# Fitting a nanobody to a SAM-dependent methyltransferase

The site on this SAM-dependent methyltransferase posed a mixed chemical problem. Nonpolar side chains from strands and loops lay beside several arginines, whose charged tips need water or polar partners. A binder had to cover the greasy surface without stranding those charges.

Target sequence: MRRVSADVPGSRFAAGGADPYTRMLEGGRDGVLQLRRLTNGEIAEEWNFVALGGSADRDDLAALGAAEGPVLDVGCGPGRMVRAAAERSSAAMGIDVSPAAVRRARAEGTPALERSIFDRLPLEGRWRTVLLMDGNIGIGGDPRALLLRCHDLLAPEGRIVVETDADRDLDERSLFTVVDAAGRESDAFPWARAGWRTVVRAARDAGFSGAAHVRSGSRHFVTAAVPRRRPTRTAAPATATAAIQSPASTRG

Starting nanobody (VHH): EVQLVESGGGLVQPGGSLRLSCTTSTSIFFESTMGWYRQAPGKQRELVASIDLIGFTKYADSMKGRFTISRDNARNTVFLEMNNLTTEDTAVYYCNAKRFTSSPKDEPYWGQGTQVTVSS

Folding the sequences together gives this model.
Amino acid sequence: MRRVSADVPGSRFAAGGADPYTRMLEGGRDGVLQLRRLTNGEIAEEWNFVALGGSADRDDLAALGAAEGPVLDVGCGPGRMVRAAAERSSAAMGIDVSPAAVRRARAEGTPALERSIFDRLPLEGRWRTVLLMDGNIGIGGDPRALLLRCHDLLAPEGRIVVETDADRDLDERSLFTVVDAAGRESDAFPWARAGWRTVVRAARDAGFSGAAHVRSGSRHFVTAAVPRRRPTRTAAPATATAAIQSPASTRG
Amino acid sequence: EVQLVESGGGLVQPGGSLRLSCTTSTSIFFESTMGWYRQAPGKQRELVASIDLIGFTKYADSMKGRFTISRDNARNTVFLEMNNLTTEDTAVYYCNAKRFTSSPKDEPYWGQGTQVTVSS
């Protein structure tokens, strides 16, 4: 059974505390991480992480499709989607806030930067595809703010591909921790969980057009595009809002 | 300490080919625009080619079509393939790295240089 799962103002996905995500990555062993809701202690999600990165599977490749480069994989983890895009002759790079994830990706030859999506990035306004796989729509705890930032990163007609929860109406924002099988637990961080109807609405609100739900096997995705802009438009979208919201998050 | 290690220079006949290599640390390689510059005797150092973090390339106009820059991310190595060499290509060739986070005032990293000599 495949679990989807896997960054804030000052707080990051799975960061701090006993630091279970870093320990798993540095140990080089696959493992299970659980997303625990802080308010009631319940497990909201389980993730099967591949510490060495693994390979993109059929559903990953379907979601990637004929994506135009350059491709940015947000919360790239050890880099499977970056490698998949590169194998299809797309220029690609990942970002992740976990130093351990970035080191793991680079050890496999995968281009990755240790950076939040809310910090300055290379190629702002020129990306052709932005990926939010493995529940990374949850980064920052506010899907609308995250998608506004993605819109700023993309060229006109550039696309997002967002993996969503199977519960199409899920719309949760909360504080969570990550716990491993040994009971090691991170500090709390804001995160969001969203189904495809929620993501379609958030994408439209962020200025994307053509938002569409796509299913592959048991996995669900939303694709959408930045509208074509006329040449007289010069103002950048409001990046100051994104700079107020510091990051979280990673995936396997 | 950052080191850019060049190899592949040497003596070649006009019309010949050479491949230069430059290897560096993982952090420099994945965080930098990598490039090749050259300096002939009595001339200023000039850009030959560069390749950015994502793989986009630039070439000086006079080298376009004859020279190809590429990167091998698995080996932290950037290459310069030089074809149809002429005596005017004789120079010391330098590997260069400029990190994405560097300010315009920061000095880029330079290799020691490798000599390319094109003569009969």
């Amino acid at each position: 059974m495949r679990r989807v799962s896997a960054d804030v103002p000052g707080s990051r996905f799975a960061a701090g505390g006993a630091d279970p995500y870093t320990r798993m990555l540095e140990g080089g062993r696959d493992g299970v991480l659980q997303l625990r809701r802080l308010t009631n202690g319940e497990i909201a999600e389980e993730w099967n992480f591949v510490a060495l990165g693994g390979s993109a599977d059929r559903d990953d490749l379907a979601a990637l499709g004929a994506a135009e480069g350059p491709v940015l994989d947000v919360g790239c983890g050890p880099g499977r989607m970056v490698r998949a895009a590169a194998e299809r002759s797309s220029a690609a790079m990942g970002i992740d806030v976990s130093p351990a994830a970035v080191r793991r990706a680079r050890a496999e030859g995968t281009p990755a930067l240790e950076r939040s999506i809310f910090d300055r990035l290379p190629l702002e306004g020129r990306w052709r595809t932005v990926l939010l796989m493995d529940g990374n729509i949850g980064i920052g705890g506010d899907p609308r703010a995250l998608l506004l930032r993605c819109h700023d990163l993309l060229a006109p007609e550039g696309r997002i591909v967002v993996e969503t929860d199977a519960d199409r109406d899920l719309d949760e924002r909360s504080l969570f921790t990550v716990v491993d099988a040994a009971g090691r637990e991170s500090d709390a961080f804001p995160w969001a969980r969203a189904g495809w109807r929620t993501v379609v609405r958030a994408a439209r609100d962020a200025g994307f057009s053509g938002a569409a739900h796509v299913r592959s096997g048991s996995r669900h995705f939303v694709t959408a595009a930045v509208p074509r802009r006329r040449p007289t438009r010069t103002a950048a979208p409001a990046t100051a809002t994104a700079a107020i919201q510091s990051p979280a998050s990673t995936r396997g | 300490e950052v080191q850019l290690v060049e190899s592949g220079g040497g003596l070649v006949q006009p019309g010949g080919s050479l491949r230069l290599s430059c290897t560096t640390s993982t952090s420099i390689f994945f965080e930098s625009t990598m490039g090749w510059y050259r300096q002939a005797p009595g001339k200023q150092r000039e850009l030959v080619a560069s390749i950015d973090l994502i793989g986009f390339t630039k070439y000086a106009d006079s080298m376009k079509g004859r020279f190809t820059i590429s990167r091998d991310n698995a080996r932290n190595t950037v290459f310069l393939e030089m074809n149809n060499l002429t005596t005017e290509d004789t120079a010391v060739y330098y590997c260069n790295a400029k990190r994405f986070t560097s300010s315009p005032k920061d000095e880029p990293y330079w290799g020691q240089g490798t000599q390319v000599t094109v003569s009969s």

All structures and binding outcomes here came from computational prediction, and none was measured experimentally. Residues are numbered sequentially along each chain, not by an antibody scheme.

In the starting model, the binder's CDR1 gathered around the target's helical R106, CDR2 covered a nonpolar patch around M93 and L123, and CDR3 met the loop spanning R115 to P122. Framework residue N73 hydrogen-bonded to the backbone of target G109. Each mutant was made from the running best and compared with it.

## 1. F100L

F100L, in CDR3, was predicted to bind far more weakly than the starting design. The phenylalanine had rested against target R115, R120, L121 and P122, whereas the leucine mutant could not be placed reliably. A flat ring suits proline and arginine neighbours, and a smaller, branched side chain probably could not replace it.

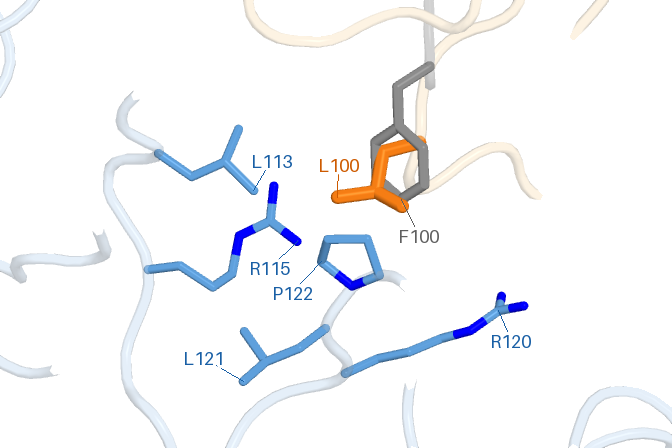
F100L near target R115, R120, L121 and P122, with the old side chain gray, the new one orange and target residues blue. In every panel, a dashed line is a polar contact in that particular model; the text goes by what most predictions agree on, which may be fewer bonds.

## 2. F30L

With F30L in CDR1, computed binding went down sharply. The ring had lain against target R106, G109 and P111, and without it the binder's placement became uncertain. Glycine leaves its backbone exposed, so this surface may favor a broad, flat partner.

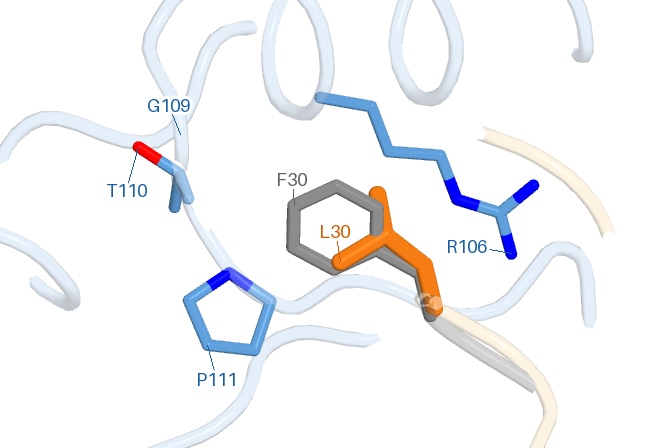
F30L, laid onto the earlier design's pose, near target R106, G109 and P111.

## 3. T26Y/E31A

The CDR1 pair T26Y/E31A scored far below the running best. Both original residues had touched target R106, and E31 had formed a salt bridge with it. No dependable arrangement emerged for the mutant. Losing the charge pair or crowding the arginine with tyrosine could each have been responsible.

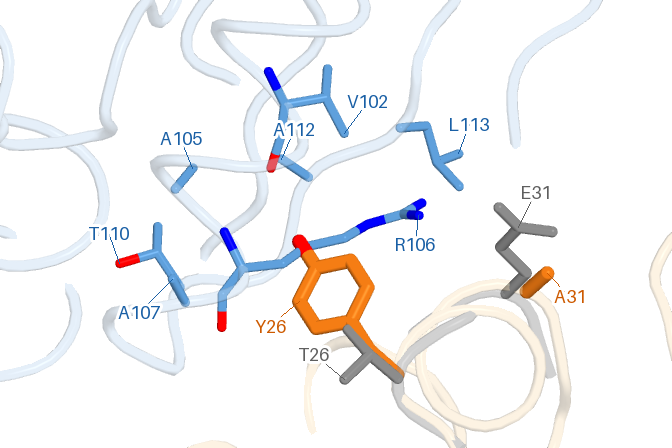
T26Y/E31A, laid onto the earlier design's pose, near target R106.

## 4. I54V/F100A

I54V/F100A was predicted to destabilize the complex severely. I54, in CDR2, had contacted target A91, M93, L123 and W127, while alanine removed the ring from the CDR3 contact. The resulting model was too uncertain to interpret. Given mutant 1, ring loss was a plausible cause, leaving the valine's effect unknown.

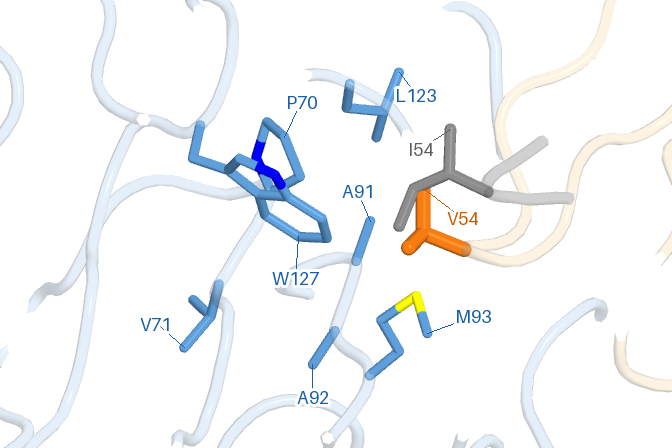
I54V near target A91, M93, L123 and W127.

## 5. F100R

F100R was predicted to bind much more weakly, and its position on the target was unresolved. Arginine has a flat end, but it would bring positive charge to where the ring had met target R115 and R120, probably adding repulsion to lost nonpolar contact.

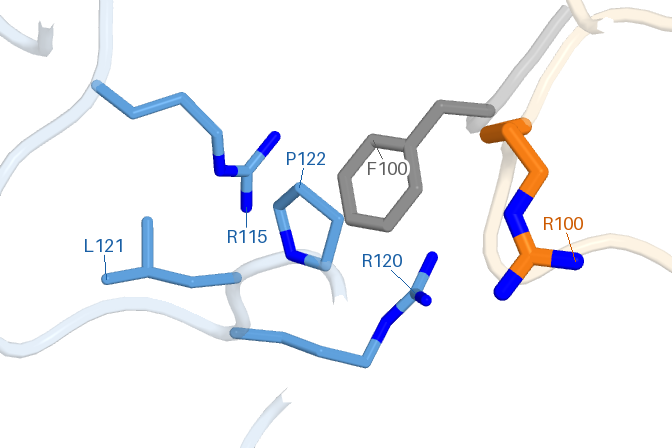
F100R, laid onto the earlier design's pose, near target R115, R120, L121 and P122.

## 6. F56L

F56L, in CDR2, was predicted to bind more tightly and became the running best. The phenylalanine had touched target P70 and L123, yet the leucine made no consistent contact. Elsewhere, binder E31 gained contact with target L113, while binder L53 lost M93 and binder I54 lost W127. These contacts did not explain the gain, though a smaller residue may have let the loop settle differently.

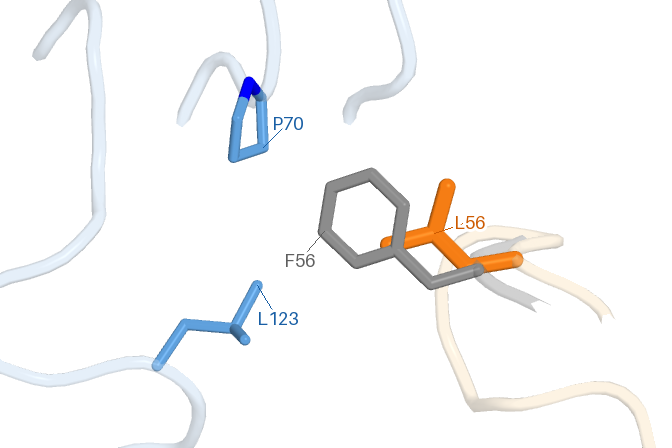
F56L near target P70 and L123.

## 7. F30S

F30S scored far below the new running best, with no trustworthy placement of the binder. A small, polar serine could hardly cover target R106, G109 and P111 as the ring had. Since leucine had also fared poorly, the position appeared to need more than nonpolar character alone.

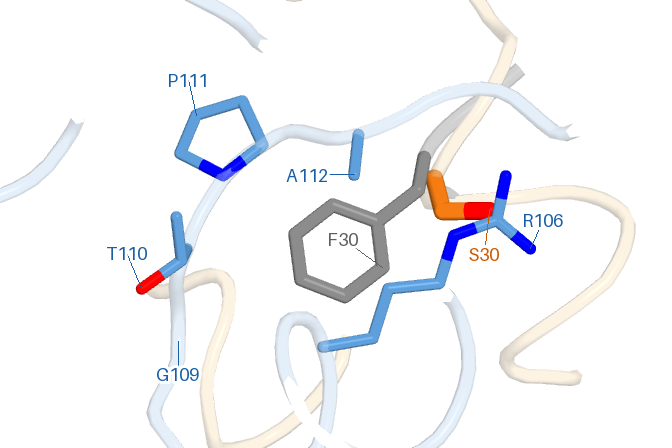
F30S, laid onto the earlier design's pose, near target R106, G109 and P111.

## 8. T101E

Computed binding went up with T101E in CDR3, and the mutation was carried forward alongside F56L. Threonine had only grazed target R115, whereas the longer, negatively charged glutamate formed a salt bridge with it. That pairing was the likely source of the gain, although binder I54 also picked up contact with target A92.

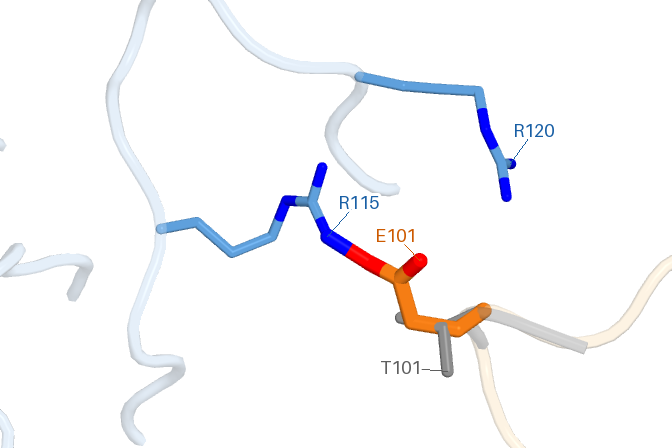
T101E near target R115 and R120.

## 9. L53Y

L53Y, in CDR2, was predicted to bind more weakly. Leucine had only brushed target P111 and P122, while tyrosine pressed against M93 and P122. More contact was therefore no guarantee of improvement. The contacts gave no clear reason, but the rigid ring may have fitted awkwardly.

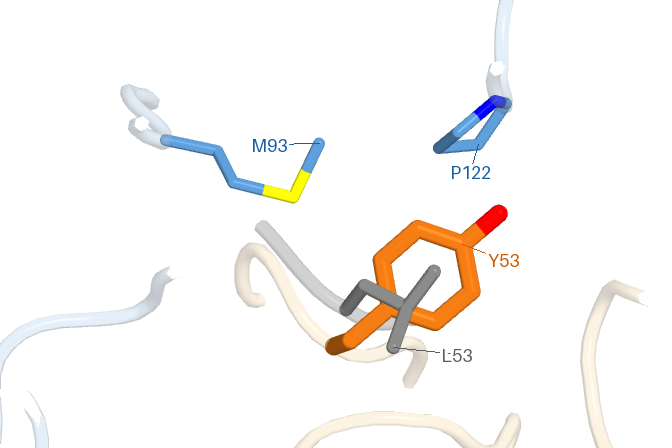
L53Y near target M93 and P122.

## 10. F100D

F100D sent computed binding steeply down. Phenylalanine had covered target R115, R120, L121 and P122, with a backbone hydrogen bond to R120. Aspartate kept only a faint contact with P122, the binder moved, and its I54 lost target A92. Even beside arginines, negative charge apparently could not substitute for the ring's surface.

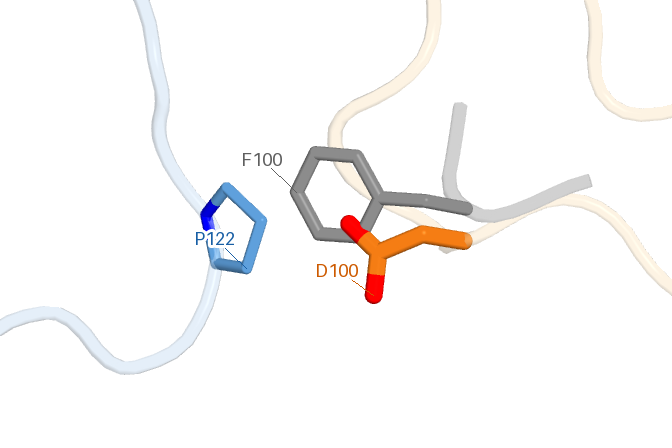
F100D near target P122, with the old binder laid onto the new pose.

## 11. F100R

F100R, now on the F56L/T101E background, again scored far below the running best. The ring's contacts and the backbone hydrogen bond to target R120 gave way to an uncertain arrangement. The neighbouring glutamate was evidently not enough to make arginine acceptable here.

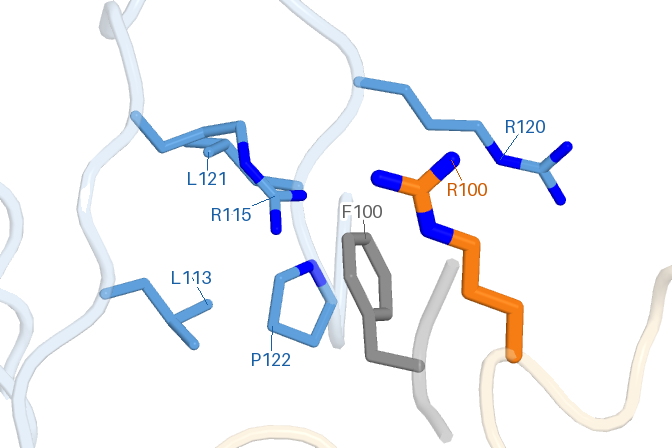
F100R near target L113, R115, R120, L121 and P122.

## 12. I54V/S102D

I54V/S102D was predicted to stabilize the complex, and both mutations joined the running best. Valine gave up isoleucine's contact with target P70 but kept A91, A92, M93, L123 and W127. Neither serine nor aspartate at CDR3 position 102 touched the target consistently. Valine may have fitted more neatly, or aspartate may have attracted the arginines from a distance, but neither was tested alone.

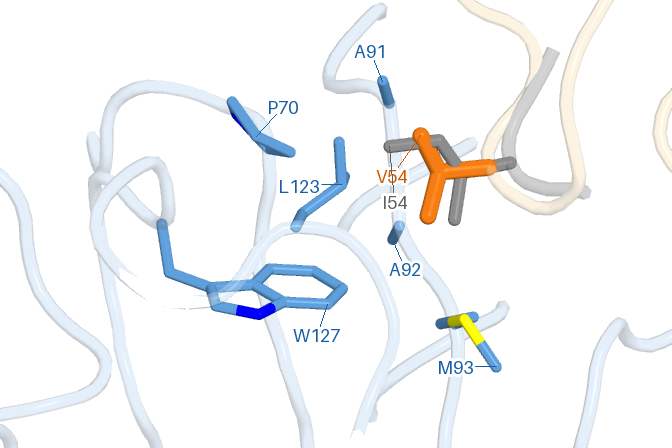
I54V near target P70, A91, A92, M93, L123 and W127.

## 13. V54I/F100L

V54I/F100L was predicted to bind far more weakly. The restored isoleucine touched only target M93 and L123. Leucine at 100 met target L113 instead of the ring's partners, and the hydrogen bond to R120 disappeared, as did binder E31's contact with L113. Because isoleucine had served in earlier running bests and F100L alone had been damaging, ring loss was the likelier cause.

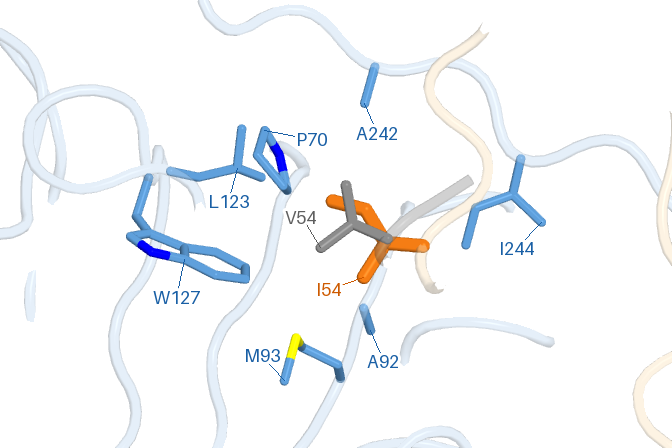
V54I near target M93, L123 and W127, with the old binder laid onto the new pose.

## 14. S27R/L53F

Computed binding fell a long way with S27R/L53F. CDR1 position 27 only skimmed target R106 as either residue. At 53, leucine had by now contacted target M93 and L113, while phenylalanine touched M93 and P122, just as tyrosine had. An ill-fitting ring, repulsion between binder R27 and target R106, or both could have contributed.

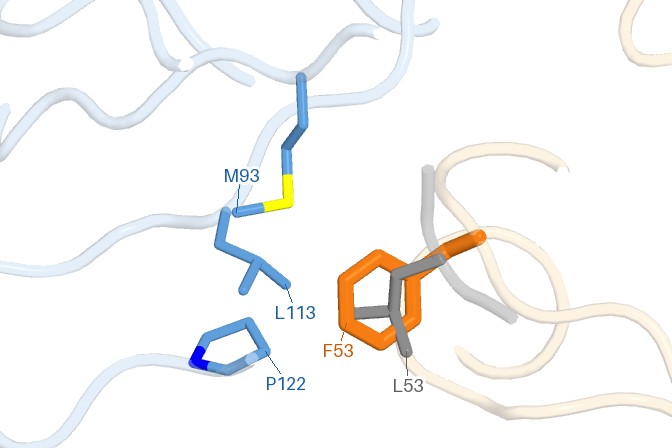
L53F near target M93, L113 and P122.

## 15. S27T/F30I

S27T/F30I was predicted to destabilize the complex greatly. Threonine, like serine, hardly reached target R106. Isoleucine at 30 kept P111 but exchanged R106 and G109 for L113. The binder repositioned, and its E31 lost both L113 and R106, salt bridge included. New contacts from binder L53 to target P122 and binder E101 to target R115 did not compensate. The effect was not isolated to F30I, but it suggested that the ring helped hold CDR1 in place.

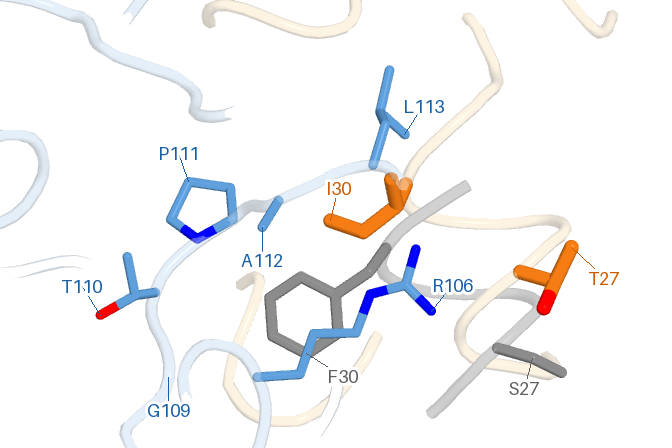
S27T/F30I near target R106, G109, P111 and L113.

## 16. L56I

L56I left computed binding essentially unchanged, so leucine stayed. Leucine had touched target A91 in the running best, and isoleucine touched P70 instead. This position seemed indifferent to where the side chain branched.

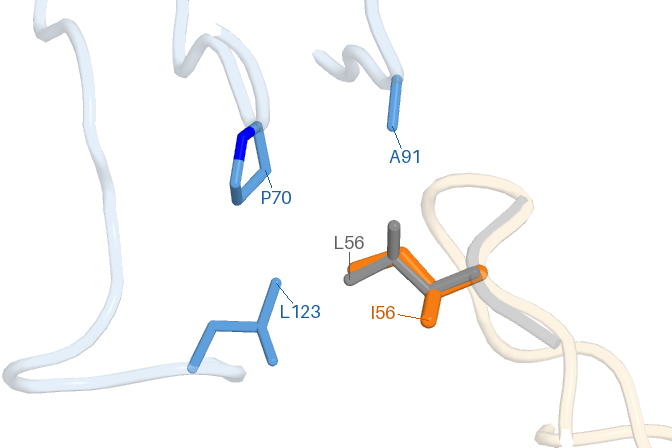
L56I near target P70, A91 and L123.

## The overall best

The overall best was mutant 12, carrying I54V/F56L/T101E/S102D. It was predicted to bind far more tightly than the start, with a confidently modelled interface.

Final sequence: EVQLVESGGGLVQPGGSLRLSCTTSTSIFFESTMGWYRQAPGKQRELVASIDLVGLTKYADSMKGRFTISRDNARNTVFLEMNNLTTEDTAVYYCNAKRFEDSPKDEPYWGQGTQVTVSS

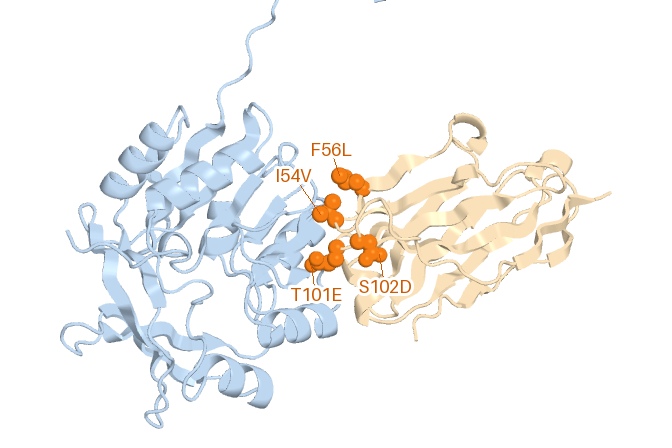
The whole final complex, with the target pale blue, the binder pale orange and side chains that differ from the start as orange spheres.

## What this target wants from a binder

The predictions favored phenylalanine at two binder positions: 30, against target R106, G109 and P111, and 100, against target R115, R120, L121 and P122. Every mutant replacing either scored far lower, although no other aromatic residue was tried there.

Next to each ring, the favored design placed a glutamate, with binder E31 pairing with target R106 and binder E101 with target R115. Only the latter was tested by a single mutation. Binder T26 and N73 kept their contacts with target R106 and G109, while the contribution of binder D102 remained uncertain.

Over the target's nonpolar patch, the predictions favored modest aliphatic side chains in CDR2: leucine at 53, valine or perhaps isoleucine at 54, and leucine or isoleucine at 56. They argued against rings at 53 and 56, and against trading either phenylalanine for an aliphatic or polar residue, even one whose charge complemented the target.